# Substitutions in a minibinder against a bacterial nucleic acid-binding protein

The site on this bacterial nucleic acid-binding protein mixes two kinds of chemistry. Its helices and loops carry many lysines and arginines, with leucines, isoleucines, valines and a few acidic residues among them. A binder has to cover the nonpolar surface while leaving the nearby charges either paired or in water. All structures here are computed, and whether a change helps or harms binding is likewise a prediction that no measurement has checked.

Target sequence: MNSVIVADAGPLIALSKIDHLNLLHQMYGDVLIPPAIFKELALESQKAGTAILKTALSEGKLQVVEVHPLKEKSSLGLLLDPGEVEAILLAEQMNCRFLLIDERKGRIVAKKRGIPIVGICGLLLLAKEEGFIPLVAPLLNKLLDIGYRLSSQLISDVTNRAKEQMKPV

Starting design, a 63-residue minibinder: NRRKRILRISIRIAQALFRIVQALDAAAGGEDDDLKEIIRLLDSLIGILEAELNGDDDPDNNF

Computed backbone of the complex, before any changes:
Amino acid sequence: MNSVIVADAGPLIALSKIDHLNLLHQMYGDVLIPPAIFKELALESQKAGTAILKTALSEGKLQVVEVHPLKEKSSLGLLLDPGEVEAILLAEQMNCRFLLIDERKGRIVAKKRGIPIVGICGLLLLAKEEGFIPLVAPLLNKLLDIGYRLSSQLISDVTNRAKEQMKPV
Amino acid sequence: NRRKRILRISIRIAQALFRIVQALDAAAGGEDDDLKEIIRLLDSLIGILEAELNGDDDPDNNF
């Protein structure tokens, strides 16, 4: 059963900063995060842009789930940050629908371990296809405005798939 | 360039280690969980290094 998703901190913070964190709840219900990701979000919640994350945790929209034994944590910790290690292990533990993750090394490791992955741009495309948002391009612009790293090739690929343009023609 | 040469050498080293640990696992009867985790770790490392070598390719992996 692939009914749950697991999320890394980067995409969650970004969605919060563009006022679209509720999109995840609308599409997938409650989203699971490991303790290391909770700690990252707690540090960010001191900023005005992350107050939404604190509310989502209190209302059960983001749920903290413990991750299994430390042995695998230490080996994966040779390659990845603690948040990414725990997100990958939780995704395996829960046999998740997908892991929401944009960090390059984390994506590679997750794919090698057979975990379905989705990035923030893929999420936005799914959201448009399923009718949760009307357009992807305005949200891509908001992500760029907050300093989220999106390559020109990624932007081009996403806008082409969405059949949109980033600027007026 | 020099960075790509270093990456290619690093990949060859990681691939050699991968084969060595696979041989050790086979010699141990294929039931050692520590050796299997090291094999998975080396496979992941090779993937990271290969992605860095091919960094000019923009993979369509956000979907």

The starting binder meets the target with its second helix and its C-terminal tail. On the helix, L41, L45 and I48 gather around target L79, while D34, E37 and D43 form salt bridges with target K71, R113 and K112, respectively. At the end of the tail, F63 rests against target L125, V158 and R161. Each variant is made from the running best and compared with it, and every substitution is in the binder.

1. E37N with D60G leaves predicted affinity about where it was. Binder E37 has a salt bridge to target R113 and a hydrogen bond to S75, but also lies near the negative charge of target E72. Asparagine only touches E72, so the lost attraction and the relieved repulsion may cancel. Tail position 60 makes little contact as either residue. The starting design remains the running best.

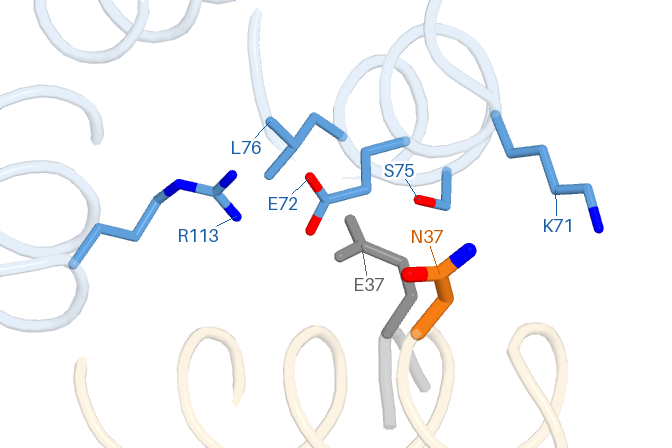
E37N beside target K71, E72, S75, L76 and R113, with the old side chain gray, the new one orange and the target residues blue. In every panel, a dashed line is a polar contact in that particular model; a bond that most other predictions lack is treated as absent in the text.

2. L41R is expected to be a much weaker binder. The leucine, on the second helix, lies against target S75 and L79, and with arginine the binder cannot be placed reliably on the target. A long, charged side chain probably suits this nonpolar contact poorly, especially on a surface that is already positive. Leucine stays.

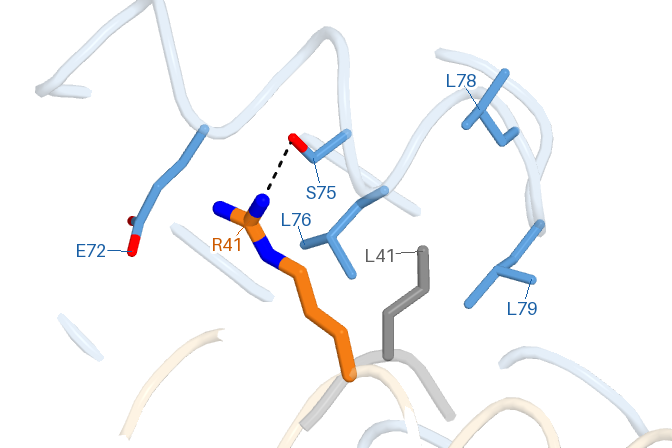
L41R with target E72, S75, L76, L78 and L79.

3. A51K with F63S comes out far behind in the prediction. In the running best, the backbone of helix residue A51 hydrogen-bonds to target R104, and F63 covers target L125 and V158. The variant has no dependable bound arrangement. A lysine near an arginine and the loss of the tail's aromatic ring are both plausible costs, but they cannot be separated, and neither substitution is kept.

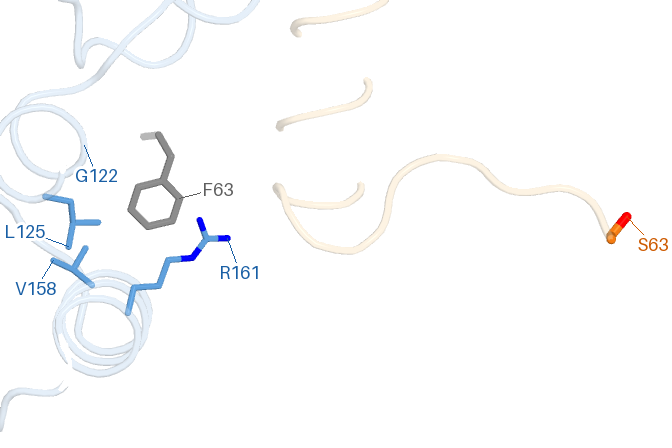
F63S, with the variant laid onto the earlier design's pose, near target G122, L125, V158 and R161.

4. With N62E and F63R, predicted affinity falls. Binder position 62 trades its hydrogen bonds to target R107 and G122 for a salt bridge with R161. Arginine at 63 leaves the phenylalanine's patch for target D102, C121 and L154, and comes close to the positive R107. The new salt bridge apparently does not make up for what is lost, and the pair is dropped.

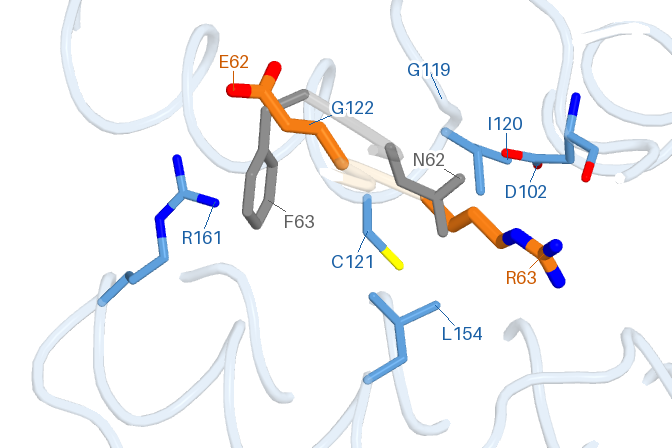
F63R and N62E, with the old binder laid onto the new pose, among target D102, C121, G122, L154 and R161.

5. N62K alone comes out about level in the prediction. The lysine gives up the asparagine's hydrogen bonds and forms a salt bridge with target D157. Binder F63 gains a backbone hydrogen bond to target G119 and contact with L154. This looks like an exchange between tail arrangements of similar worth, and the running best is unchanged.

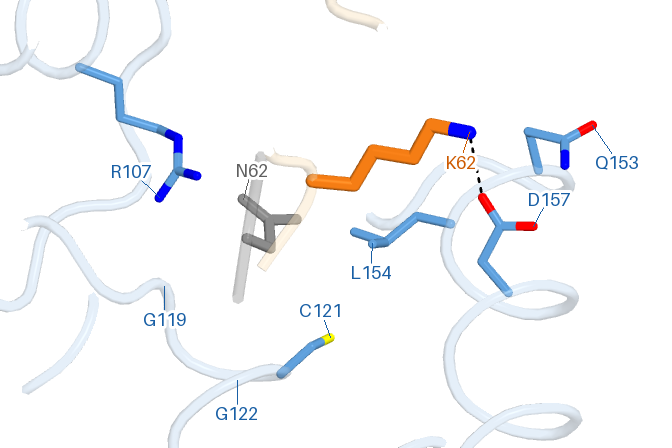
N62K with target R107, G119, G122, L154 and D157.

6. L41V with G55Y is expected to be a weaker binder. Binder L41 touches target S75 and L79, whereas G55, in the loop after the helix, only grazes R104. No reliable pose emerges for the variant. Valine may be too short to stand in for leucine, or the loop may need glycine's flexibility. Neither substitution is carried forward.

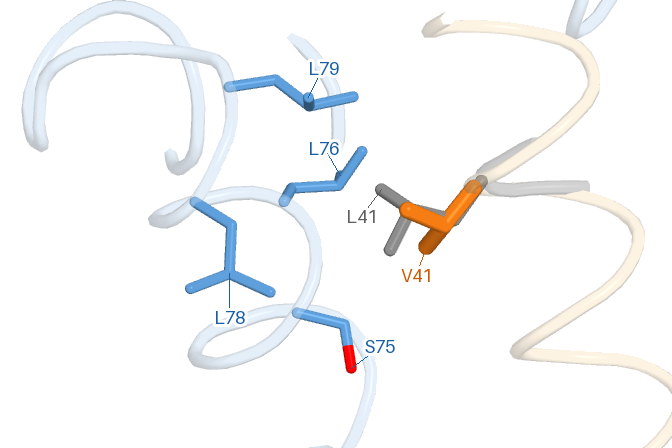
L41V facing target S75, L76, L78 and L79.

7. E52D with N62H makes no appreciable difference to predicted affinity. At the end of the helix, the shorter aspartate forms a salt bridge with target R104, which the glutamate hardly reaches. Histidine leans on target D157 without the asparagine's hydrogen bonds. Binder E37 also loses its salt bridge to target R113, and F63 its contact with R161. Gains and losses seem to balance, and the starting design stays.

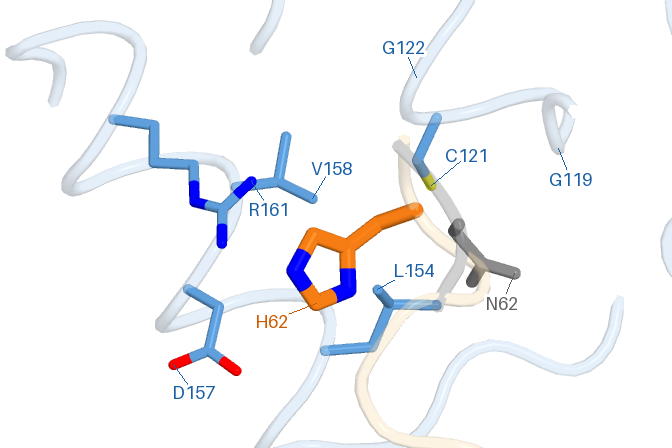
N62H near target G122, L154, D157, V158 and R161.

8. A51S with P59S comes out ahead in the prediction. Binder S51 hydrogen-bonds to target R104 and lies against it, where alanine offers only a backbone bond. In the tail, P59 has no consistent contact, but serine settles along target R149, L150 and S151 and pairs its backbone with that of target S151. Proline lacks a backbone NH and restricts the chain, so replacing it may permit this pairing, although neither substitution is tested alone. Binder F63 gains a backbone bond to target G119, while E37 loses its bond to S75. This variant becomes the running best.

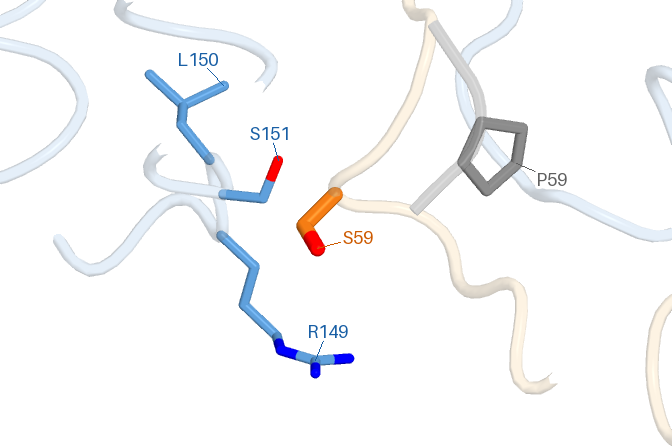
P59S, with the old binder laid onto the new pose, alongside target R149, L150 and S151.

9. N62H with F63V leaves predicted affinity roughly unchanged. In the new running best, N62 touches target D102 and L154 and bonds to the backbone of C121 and G122, while F63 contacts target G122, L125, D157 and V158. In the variant, histidine only brushes the target, and valine retains just the backbone bond to G119. The contacts do not explain why so much can be lost at no evident cost. The pair is not kept.

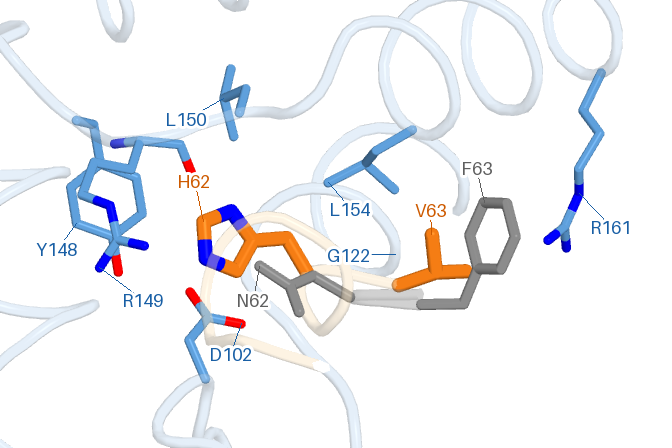
F63V and N62H among target D102, G122, Y148, L150, L154 and R161.

10. N62H alone also comes out level in the prediction. Histidine sits much as asparagine does, against target D102 and L154, and the backbone pairing with C121 and G122 extends to I120. Main-chain bonds need no particular side chain, which may explain the tolerance. The running best keeps N62.

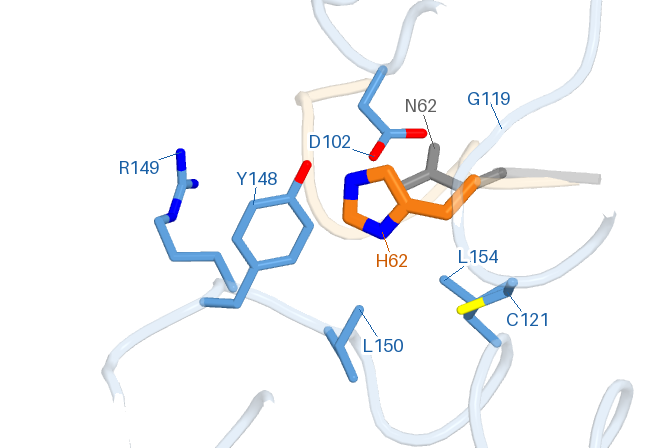
N62H with target D102, G119, C121, Y148, L150 and L154.

11. With E37K and N62M, predicted affinity holds about steady. Reversing the charge at binder position 37 removes both the repulsion from target E72 and the salt bridge to R113, much as asparagine does. Methionine keeps the backbone bond to target G122 and reaches L125, D157 and R161. Binder N61 gains a bond to the backbone of target D102, but F63 loses touch with D157 and V158. Contacts appear to be redistributed without net benefit, and neither substitution is retained.

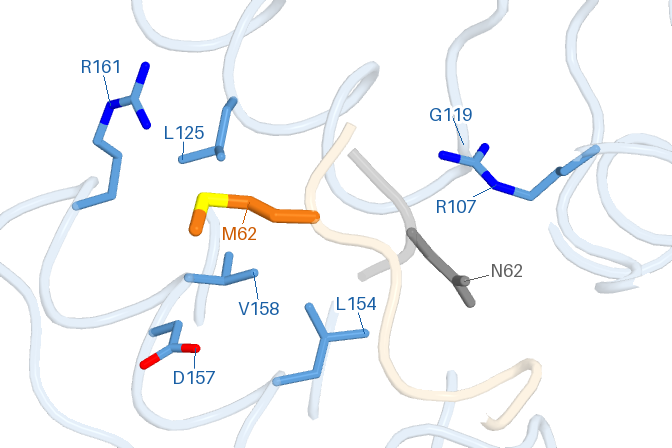
N62M beside target L125, L154, D157, V158 and R161.

12. S44Y is expected to be a stronger binder. The serine, midway along the contacting stretch of helix, scarcely reaches the target. Tyrosine spans the gap to target L76, L79, V109, K112 and R113, and hydrogen-bonds to R113. Its ring can cover nonpolar side chains and the carbon stems of basic ones, while its hydroxyl suits the polar rim, a likely reason for the gain. Binder E37 shifts from target R113 to S75. As the only substitution, Y44 earns the credit and joins the running best.

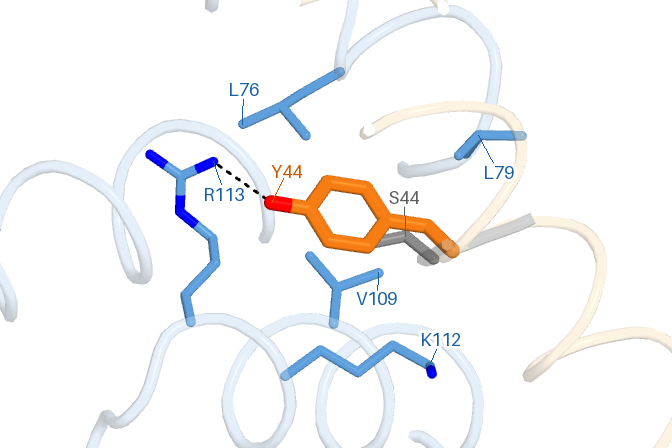
S44Y with target L76, L79, V109, K112 and R113.

13. With I48D and D60K, predicted affinity falls sharply. Binder I48, a helical turn beyond Y44, nestles against target L79, K105 and I108. Aspartate forms a salt bridge with R104 but abandons L79 and I108. Binder L45 also loses target L79, and S51 its hydrogen bond to R104. Position 60 has little contact before or after, so putting a charge into the nonpolar patch is the likelier cause, though it is not isolated. Both substitutions are discarded.

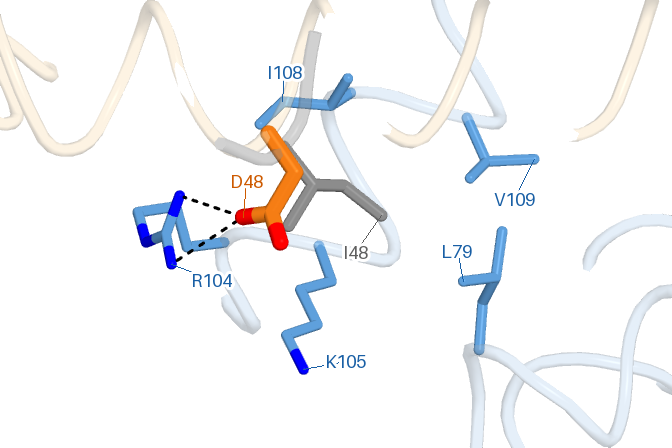
I48D among target L79, R104, K105, I108 and V109.

14. L45M comes out about even in the prediction. Methionine touches target L79 just as leucine does, so one flexible nonpolar side chain seems able to replace the other here. The salt bridge from binder D34 to target K71 disappears without a clear penalty. The running best keeps L45.

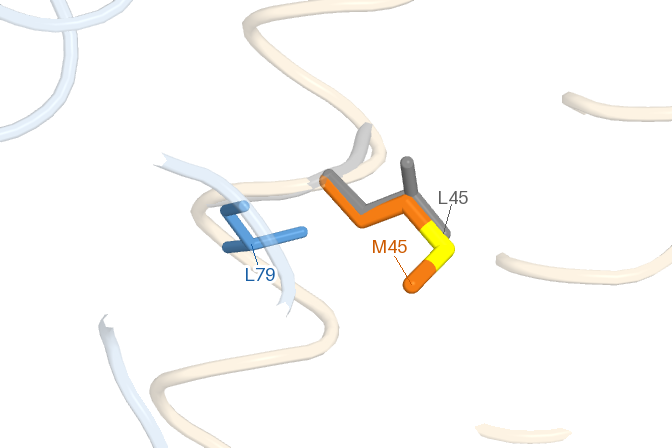
L45M next to target L79.

15. L41E with F63Q is expected to be a far weaker binder. Glutamate hydrogen-bonds to target S75 but gives up the leucine's contact with L79. Glutamine touches target L126 in place of L125, L154, D157 and V158. The binder shifts on the target, and its D34 loses the salt bridge to K71. Making both nonpolar contacts polar probably loosens the helix and tail together, and the variant is dropped.

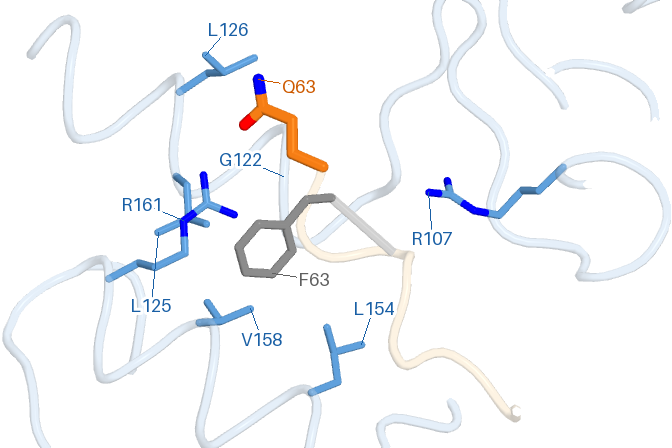
F63Q near target L125, L126, L154, V158 and R161.

16. With E52D and N62K, predicted affinity rises. Aspartate again turns a marginal contact with target R104 into a salt bridge. Binder N62 only skims the target in the current running best, whereas lysine lies along D102, I120, C121, Y148, L150 and L154 and pairs its backbone with target residues 120 to 122. Binder D57 gains a salt bridge to target R149, and D58 bonds to the backbone of R104 despite approaching the acidic E103. Neither substitution gives a gain in variants 5 and 7, so the benefit may depend on their combination or on the substitutions adopted since. Both enter the running best.

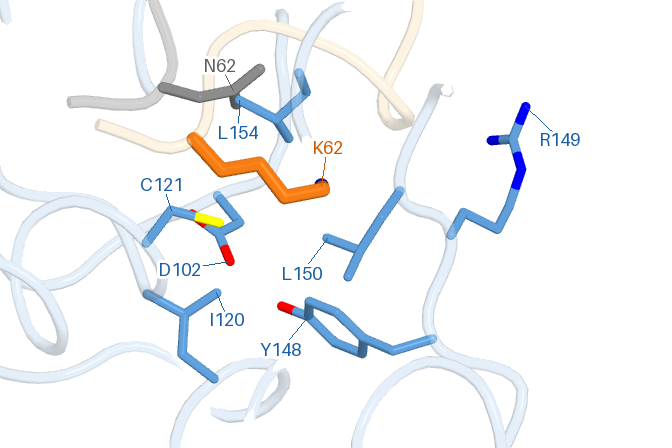
N62K with target D102, I120, C121, Y148, L150 and L154.

17. D58A with F63Y comes out behind in the prediction. Alanine removes the repulsion from target E103, but also the hydrogen bond to the R104 backbone. Binder D57 and S59 lose their contacts with target R149, and S59 its backbone pairing with S151. Tyrosine keeps most of the phenylalanine's contacts, which points toward a loosened tail around position 58, although a cost from the added hydroxyl cannot be excluded. Neither is kept.

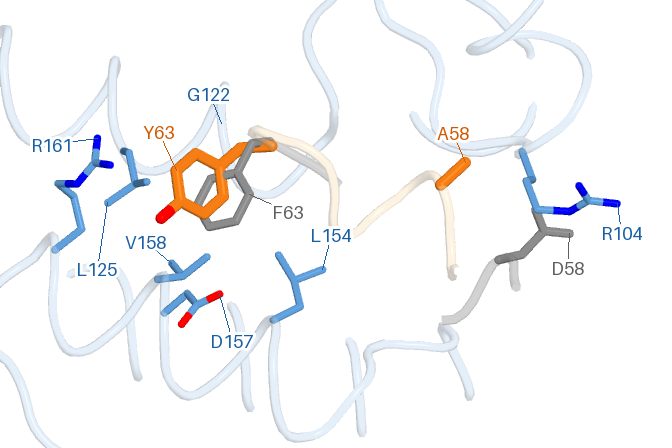
F63Y and D58A with target R104, G122, L125, L154, D157, V158 and R161.

The best design overall is variant 16, which carries S44Y, A51S, E52D, P59S and N62K. It is expected to be a much stronger binder than the starting design, and its interface is predicted with confidence.

Final sequence: NRRKRILRISIRIAQALFRIVQALDAAAGGEDDDLKEIIRLLDYLIGILESDLNGDDDSDNKF

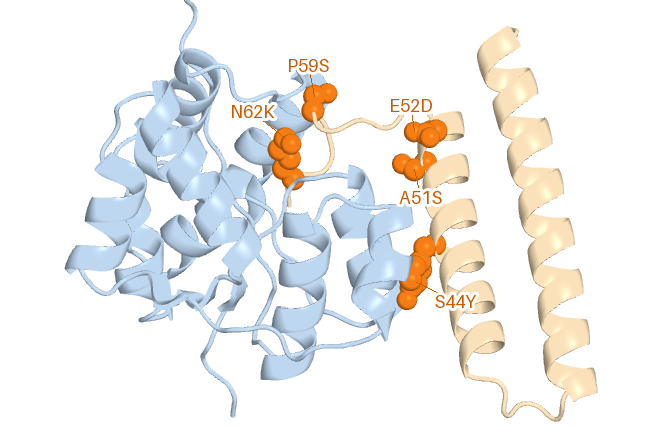
The whole final complex, with the target pale blue, the binder pale orange and the side chains that differ from the start as orange spheres.

On the binder's helix, the predictions favor a nonpolar face toward target L76, L79, I108 and V109. This means leucine at 41, isoleucine at 48, leucine or methionine at 45, and tyrosine at 44, the only substitution that raises predicted affinity on its own. Around that face, the favored design meets basic residues with short polar or acidic side chains: D43 for target K112, and S51 and D52 for target R104. Position 37, between opposite target charges, appears to tolerate either charge or none.

In the tail, the predictions favor a chain that can pair its backbone with the target at S151 and from G119 to G122. The best arrangement has aspartates at 57 and 58, serine at 59, lysine at 62 and phenylalanine at 63. Position 62 accepts several side chains, and lysine accompanies a gain only alongside D52 and the earlier substitutions. Valine is tolerated at 63. The predictions argue against arginine at 41 and, with the caution due to paired substitutions, against glutamate or valine at 41, aspartate at 48, alanine at 58, and serine, glutamine or arginine at 63. A new salt bridge is unlikely to repay the loss of a well-fitted nonpolar contact.